# Tuning a minibinder against the bacterial nitrogen regulatory protein P-II

Target sequence: MNEIKLHPLKKLEIILQGEHREFATDLLDRAGVKGYTIIGNLSGKGAHGMYEGHLMFNEDDVLIMIIAAVPPSLFDSLLEGFLPFFEAHSGVILVSDIQVGRLVKFMG

Starting binder, 77 residues: SIFEAFLARLREILKSFAKIFKTMGRLEAKSPLNAETLRSFLAFYVNHFKSQVLRLLRRFFRALRAEKRAKKRRKRR

Predicted complex (target, then binder):
């Protein structure tokens, strides 16, 4: 008897400058996150104005969003791992509680 | 100038990582569990710092070479 059930996960939407992409994906990989999607070439406005750097040396400062659905068991470790980063760099982690109907893909 | 832009960016990178390590130290003092988690990610922070500095250096020397070529063309008479 086979049954597909909705499984509660945390959806993370991590918005940061593109120059930090590899750091963020390395941290997610180390924490055991099985997959994520990256949306590039974003623009936006933060509390301190537009995200701009020095013209000559900020070629990778375009905003990106990394989207991951993670088990709640990994969530606290991920937040703690990112805390120093967001104390020093602009960006945000948006968190939502979701249910996923394709559970087999996320059960490594 | 190229040197002024380079120094400004380098100062930003150094300030960011100084704040990261200061924050890690503060969080470690609050709880041993935070300390263990933060130490497990330390290598990733160090590697990112090195990557940012290396990329800045490459772009700095590229800009210097481009400036020298442009000045050489303007000085031809």
């Amino acid at each position: 008897m086979n049954e597909i059930k909705l499984h509660p996960l945390k959806k993370l939407e991590i918005i940061l400058q593109g120059e930090h992409r590899e750091f963020a994906t390395d941290l997610l990989d180390r924490a055991g996150v099985k997959g994520y999607t990256i949306i590039g070439n974003l623009s936006g406005k933060g509390a301190h104005g537009m995200y701009e750097g020095h013209l000559m040396f900020n070629e990778d400062d375009v905003l990106i969003m990394i989207i991951a659905a993670v088990p709640p068991s990994l969530f606290d470790s991920l937040l703690e791992g990112f805390l120093p980063f967001f104390e020093a760099h602009s960006g945000v982690i948006l968190v939502s509680d979701i249910q996923v109907g394709r559970l087999v893909k996320f059960m490594g | 100038s190229i040197f002024e832009a380079f120094l400004a960016r380098l100062r930003e990178i150094l300030k960011s990582f100084a704040k990261i390590f200061k924050t890690m130290g503060r969080l470690e003092a609050k709880s041993p569990l935070n300390a263990e988690t933060l130490r497990s990610f330390l290598a990733f922070y160090v590697n990112h710092f090195k990557s940012q500095v290396l990329r800045l250096l490459r772009r700095f020397f590229r800009a210097l070479r481009a400036e020298k070529r442009a000045k050489k063309r303007r000085k031809r008479r």

All structures and effects on binding described here come from computation rather than experiment.

## Step 1: F6L + R9E + R59K

This combination is expected to hurt binding badly, and the starting design remains the parent. In the parent, F6 and R9 on the binder's first helix and R59 on its second all lean against F57, a target loop residue. R9 also forms a salt bridge with the target's E19, as R59 does with the target's E59 and D60.

The variant has no reliable bound model. Putting a negative glutamate beside the target's E19 is a plausible problem, but the effects of the three mutations cannot be separated.

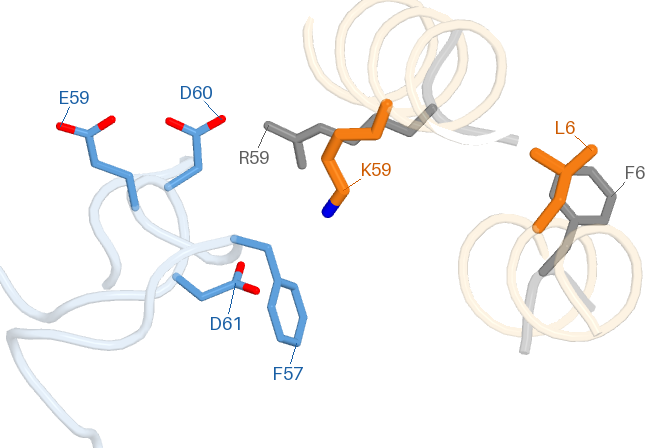
R59K and F6L near the target's F57, E59, D60 and D61, with old side chains in gray, new ones in orange and target residues in blue. These views use one predicted model apiece and draw its polar contacts as dashes; the discussion ignores those that don't recur across predictions.

## Step 2: Y45H

Y45H underperforms in silico and is dropped. From the second helix, the parent's tyrosine nestles against the target's F23, P84 and F85 and hydrogen bonds to the backbone of G81 and F85. Histidine is shorter and more polar, so it probably cannot both fill this greasy site and reach those backbone groups. That remains an inference, because the variant's placement is uncertain.

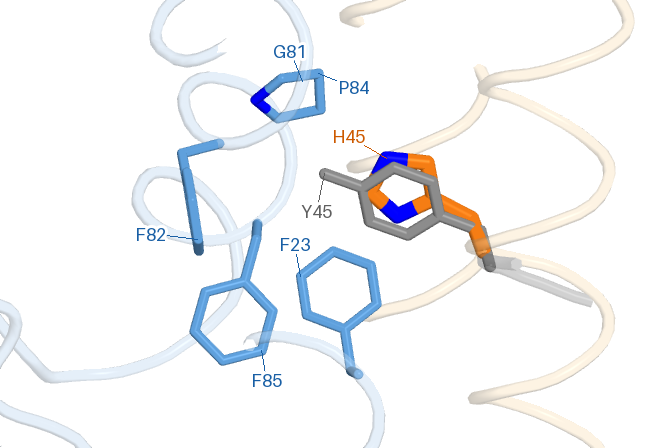
Y45H with the target's F23, G81, F82, P84 and F85.

## Step 3: E12Q + F60Q + R62N

These three are expected to hurt binding, so the parent stays. The binder's E12 hydrogen bonds to the target's H54, F60 lies against the target's F57, and R62 has no lasting partner. The prediction cannot dock the variant with confidence. Trading a phenylalanine for polar glutamine may weaken the cover around F57, though the other two mutations could also contribute.

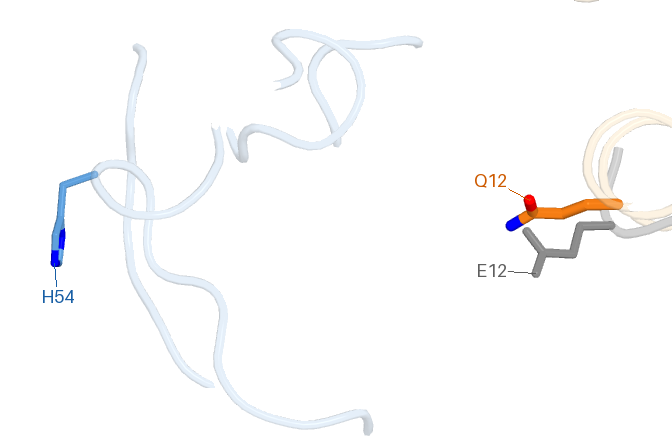
E12Q beside the target's H54.

## Step 4: R9V

On its own, R9V underperforms the parent in silico and is discarded. Valine still touches the target's F57 and also meets H54, but it cannot keep arginine's salt bridge with E19. Farther along, the binder's K19 loses its packing against the target's E87, and L38 comes off the target's P84. The result suggests that position 9 needs a positive charge as well as a surface for F57 to rest on.

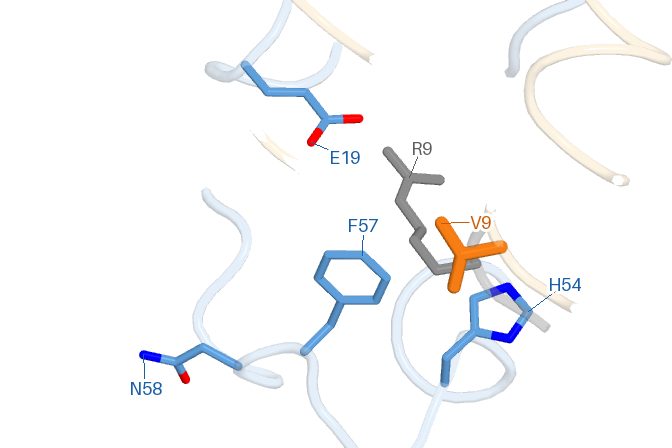
R9V with the target's E19, H54, F57 and N58.

## Step 5: Y45S

Serine here is expected to hurt binding severely, and the tyrosine stays. No dependable complex emerges. Serine has a hydroxyl too, but on a side chain probably far too short to reach the target's G81 and F85 backbone, and it offers no ring to F23 and P84. It fares worse than histidine did, which fits a site that needs filling.

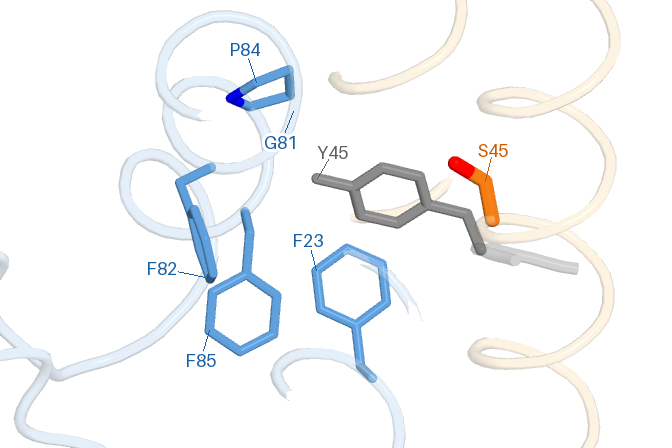
Y45S with the target's F23, G81, F82, P84 and F85.

## Step 6: S16A + F41Y + Y45V

The trio underperforms by a wide margin in silico and is not kept. In the parent, S16 touches the target's H89, while F41, one helical turn from Y45, sits against the target's L27 and G81. How the variant would bind is unresolved. Valine supplies neither the ring nor the hydroxyl of Y45, making it a likely culprit given steps 2 and 5, but the added hydroxyl at 41 and the lost one at 16 are not tested separately.

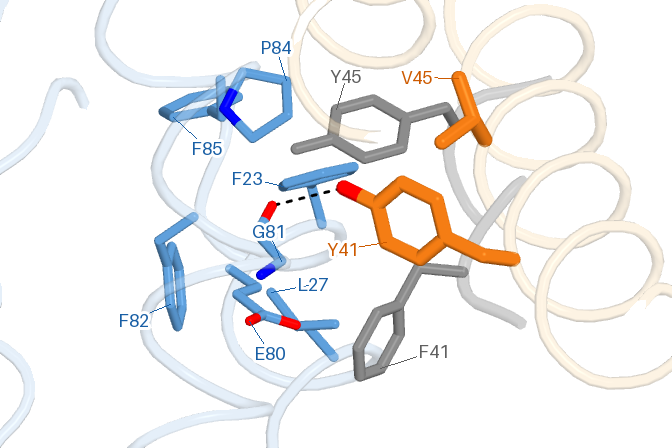
F41Y and Y45V among the target's F23, L27, E80, G81, F82, P84 and F85.

## Step 7: R9G + I20V + F44W

A large loss of binding is expected from this set, leaving the parent unchanged. Glycine removes the side chain that pairs with the target's E19, and it tends to loosen helices. Valine shortens I20, which rests on the target's P84 and A88. Tryptophan enlarges F44, which lies across the target's F23, D26 and R30. Any of these could matter, and there is no trustworthy pose to tell them apart.

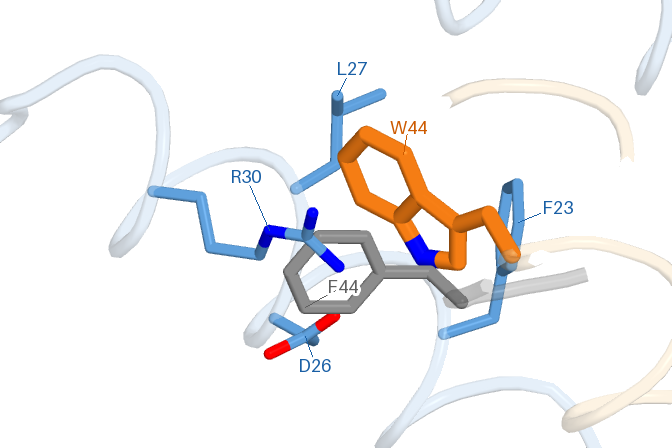
F44W against the target's F23, D26, L27 and R30.

## Step 8: N34D

N34D is expected to hurt binding and is set aside. The parent's N34, on the second helix, only grazes the target's E80. Aspartate is nearly the same shape but negatively charged, so repulsion from E80 is a reasonable guess, although the variant yields no firm binding geometry to check it against.

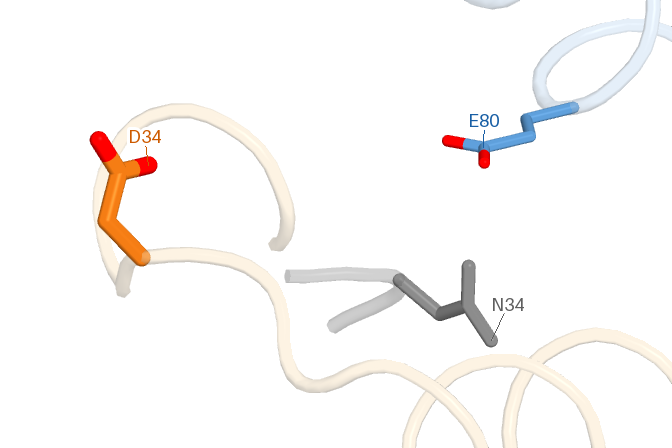
N34D near the target's E80, with the variant laid onto the parent's pose.

## Step 9: F44I

F44I outperforms the starting design in silico and becomes the parent. Isoleucine touches the same target residues as phenylalanine did: F23, D26 and R30, along one helix. One turn away, the binder's S40 gains a backbone hydrogen bond to R30. A more compact hydrophobic side chain may let the two helices settle together more comfortably, with no need for an aromatic ring.

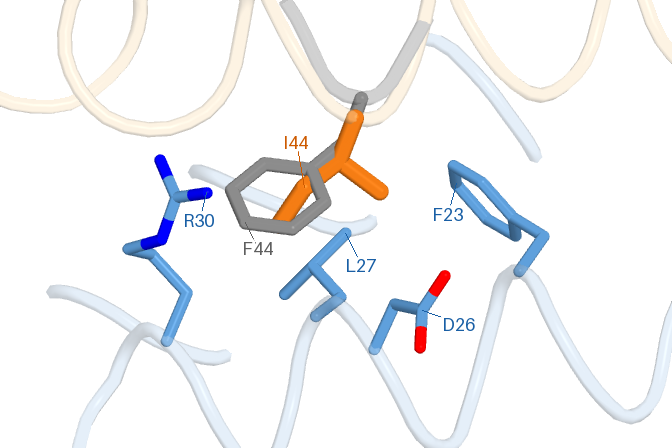
F44I against the target's F23, D26, L27 and R30.

## Step 10: I20L + L56Q + A66H

Together these underperform in silico, so the F44I design remains the parent. L20 keeps contact with the target's P84 but exchanges A88 for F85. Q56 gives up the leucine's contact with the target's F57, and position 66 stays clear of the target either way.

The whole binder shifts. Its L33 picks up the target's E80 and its T37 picks up R30, while I2, A5 and F6 pull away from the target's M56 and F57. Losing the hydrophobic grip on that loop may outweigh the new contacts, though no single mutation can be blamed.

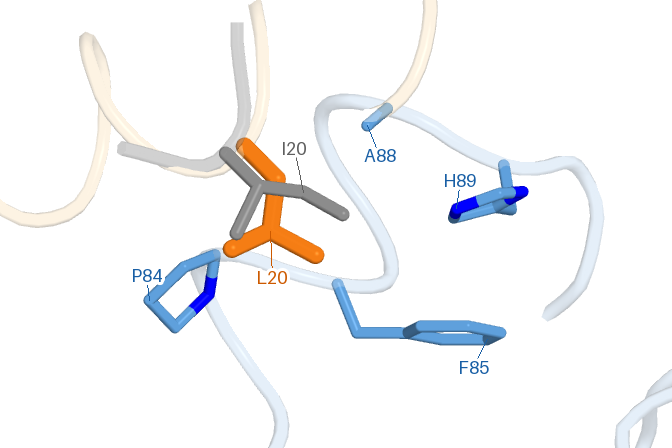
I20L with the target's P84, F85, A88 and H89.

## Step 11: S51R + Q52L

This pair is expected to help binding, and both mutations join the parent. The old residues do little on the second helix: S51 has no stable target contact, and Q52 only brushes the target's E19 and H20. Now R51 lies along the target's E22 and forms a salt bridge with D26, while L52 packs against E19 and H20.

Elsewhere, the binder's I20 reaches the target's F85, and T23 and R26 make polar contacts with the target's E87. The binder's R55 loses its salt bridge with E19. A long cation suits this acidic stretch and leucine adds packing, so either or both could account for the gain.

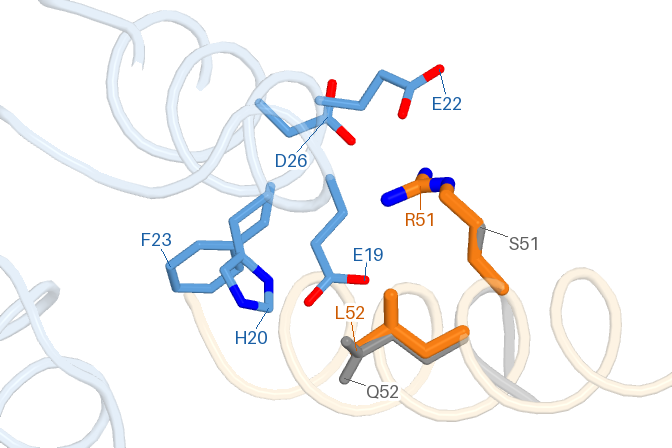
Q52L and S51R with the target's E19, H20, E22, F23 and D26.

## Step 12: R9K + L33I + R59K

The variant outperforms its parent in silico, and all three mutations carry forward. K9 preserves the salt bridge with the target's E19 and the contact with F57, and adds a hydrogen bond to N58. K59 stays against F57 but loses arginine's salt bridge with the target's E59. Neither residue at 33 holds on to the target.

Lysine at 9 keeps the charge that glutamate, valine and glycine lacked, and its new hydrogen bond is a possible, unproven source of the gain. R59K also appeared in step 1, so it is tolerated at least in this company.

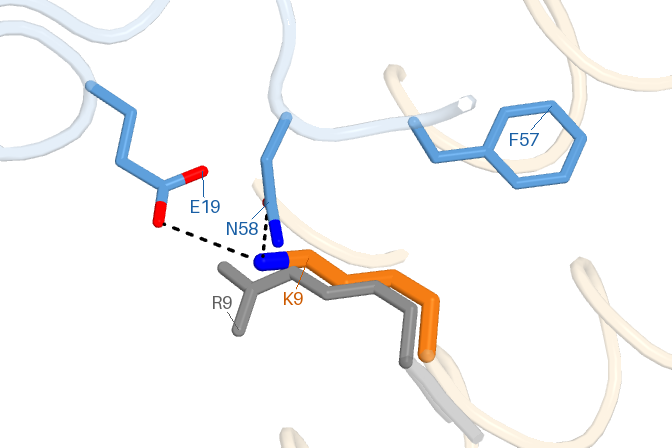
R9K with the target's E19, F57 and N58.

## Step 13: R55P

Proline at 55 is expected to hurt binding sharply and is rejected. In this parent, R55 hydrogen bonds to the backbone of the target's E19 and forms a salt bridge with E22. Proline does neither, and the binder's A5, F6 and K9 also lose the target's F57. Proline lacks the backbone NH that a helix relies on, so distortion of the second helix could explain why the damage spreads to the first.

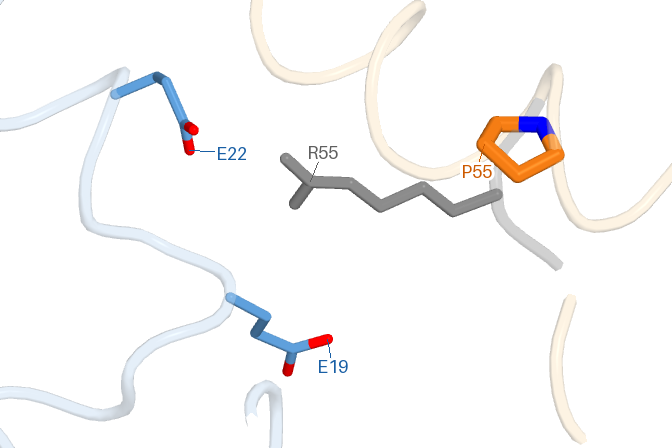
R55P near the target's E19 and E22.

## Step 14: A63L

A63L performs about the same as the parent in silico and is not adopted. Alanine makes no persistent contact from this spot on the second helix, whereas leucine reaches the target's M56 and F57. The binder's K59 also gains a hydrogen bond to the M56 backbone. The contacts do not explain why these additions bring no predicted benefit.

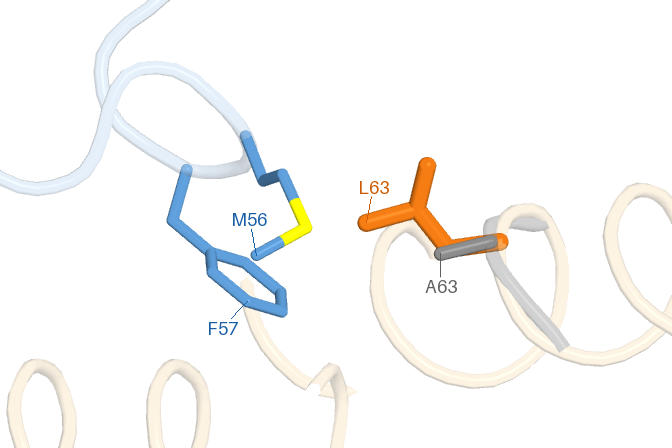
A63L beside the target's M56 and F57.

## Step 15: K19I + L27M

These first-helix mutations are expected to make little difference to binding, and the parent is retained. The binder's I19 still lies against the target's E87 and A88, but lacks lysine's hydrogen bond to the E87 backbone. M27 keeps the target's L83 and P84 and extends to E80. Meanwhile, K59 gains a salt bridge with the target's D60, and L38 slips off P84. The gains and losses may simply cancel.

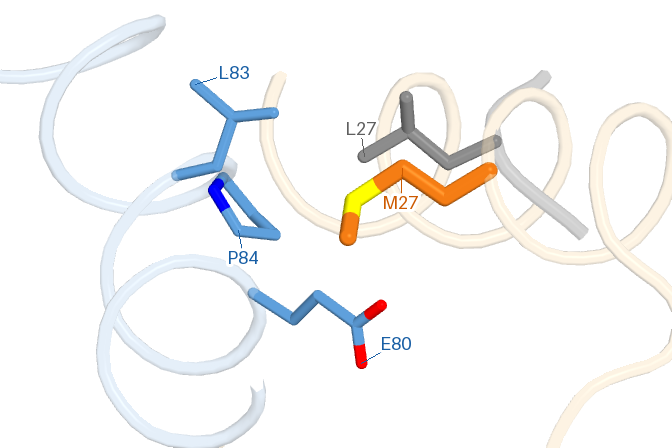
L27M with the target's E80, L83 and P84.

## Step 16: K19I + M24L + H48S

This set underperforms in silico and is left behind. I19 again gives up the hydrogen bond to the target's E87, and L24 touches the target's P84 as methionine did. S48 keeps the target's F23 but loses histidine's packing and hydrogen bond with H20. The binder's T37 and S40 gain contacts with the target's R30, while L27, T37 and L38 lose the target's L83, S77 and P84, respectively.

Since K19I was part of a neutral pair in step 15, suspicion falls on the other two. H48S has the more visible cost, but it is not isolated.

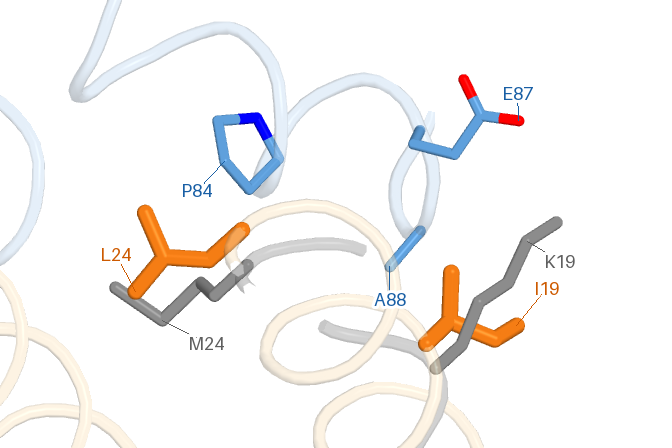
K19I and M24L with the target's P84, E87 and A88.

## The resulting design

The best design is the one from step 12, carrying R9K + L33I + F44I + S51R + Q52L + R59K. It far outperforms the start in silico, and its interface is predicted with confidence.

Final sequence: SIFEAFLAKLREILKSFAKIFKTMGRLEAKSPINAETLRSFLAIYVNHFKRLVLRLLRKFFRALRAEKRAKKRRKRR

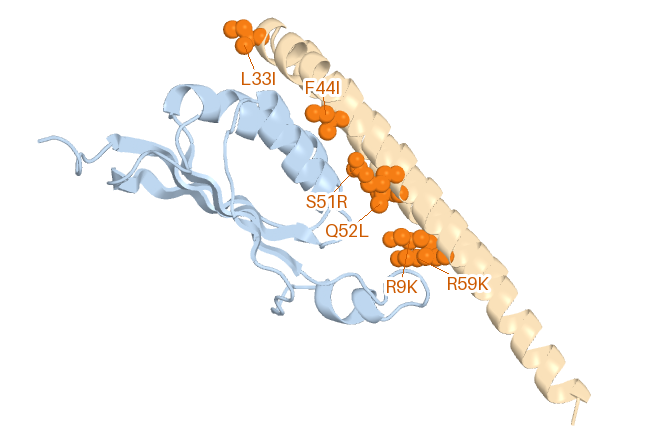
The whole final complex, with the target in pale blue, the binder in pale orange and side chains that differ from the start as orange spheres.

## What this target wants from a binder

The predictions favor a hydrophobic center built around the binder's Y45, whose ring meets the target's F23, P84 and F85 and which hydrogen bonds to the target's backbone. Every variant replacing it underperforms. Around it, the binder's F41 covers the target's L27 and G81, and I20, M24, L27 and L38 gather around P84. At position 44, compact isoleucine is preferred to phenylalanine.

Along the target's acidic E19, E22 and D26, the models favor long, positive side chains: lysine at binder position 9 and arginine at 51 and 55. The binder's H48 and L52 cover the neighboring target residue H20. At the target's M56 and F57 loop, the best design keeps a nonpolar cradle of I2, A5, F6, L56 and F60, though extending it with leucine at 63 brings no predicted gain.

The predictions argue against shrinking Y45, removing the positive charge at 9, placing aspartate at 34 near the target's E80, and putting proline at 55 within the helix. More tentatively, because these changes came only in combinations, they disfavor glutamine at 56 or 60 and serine at 48.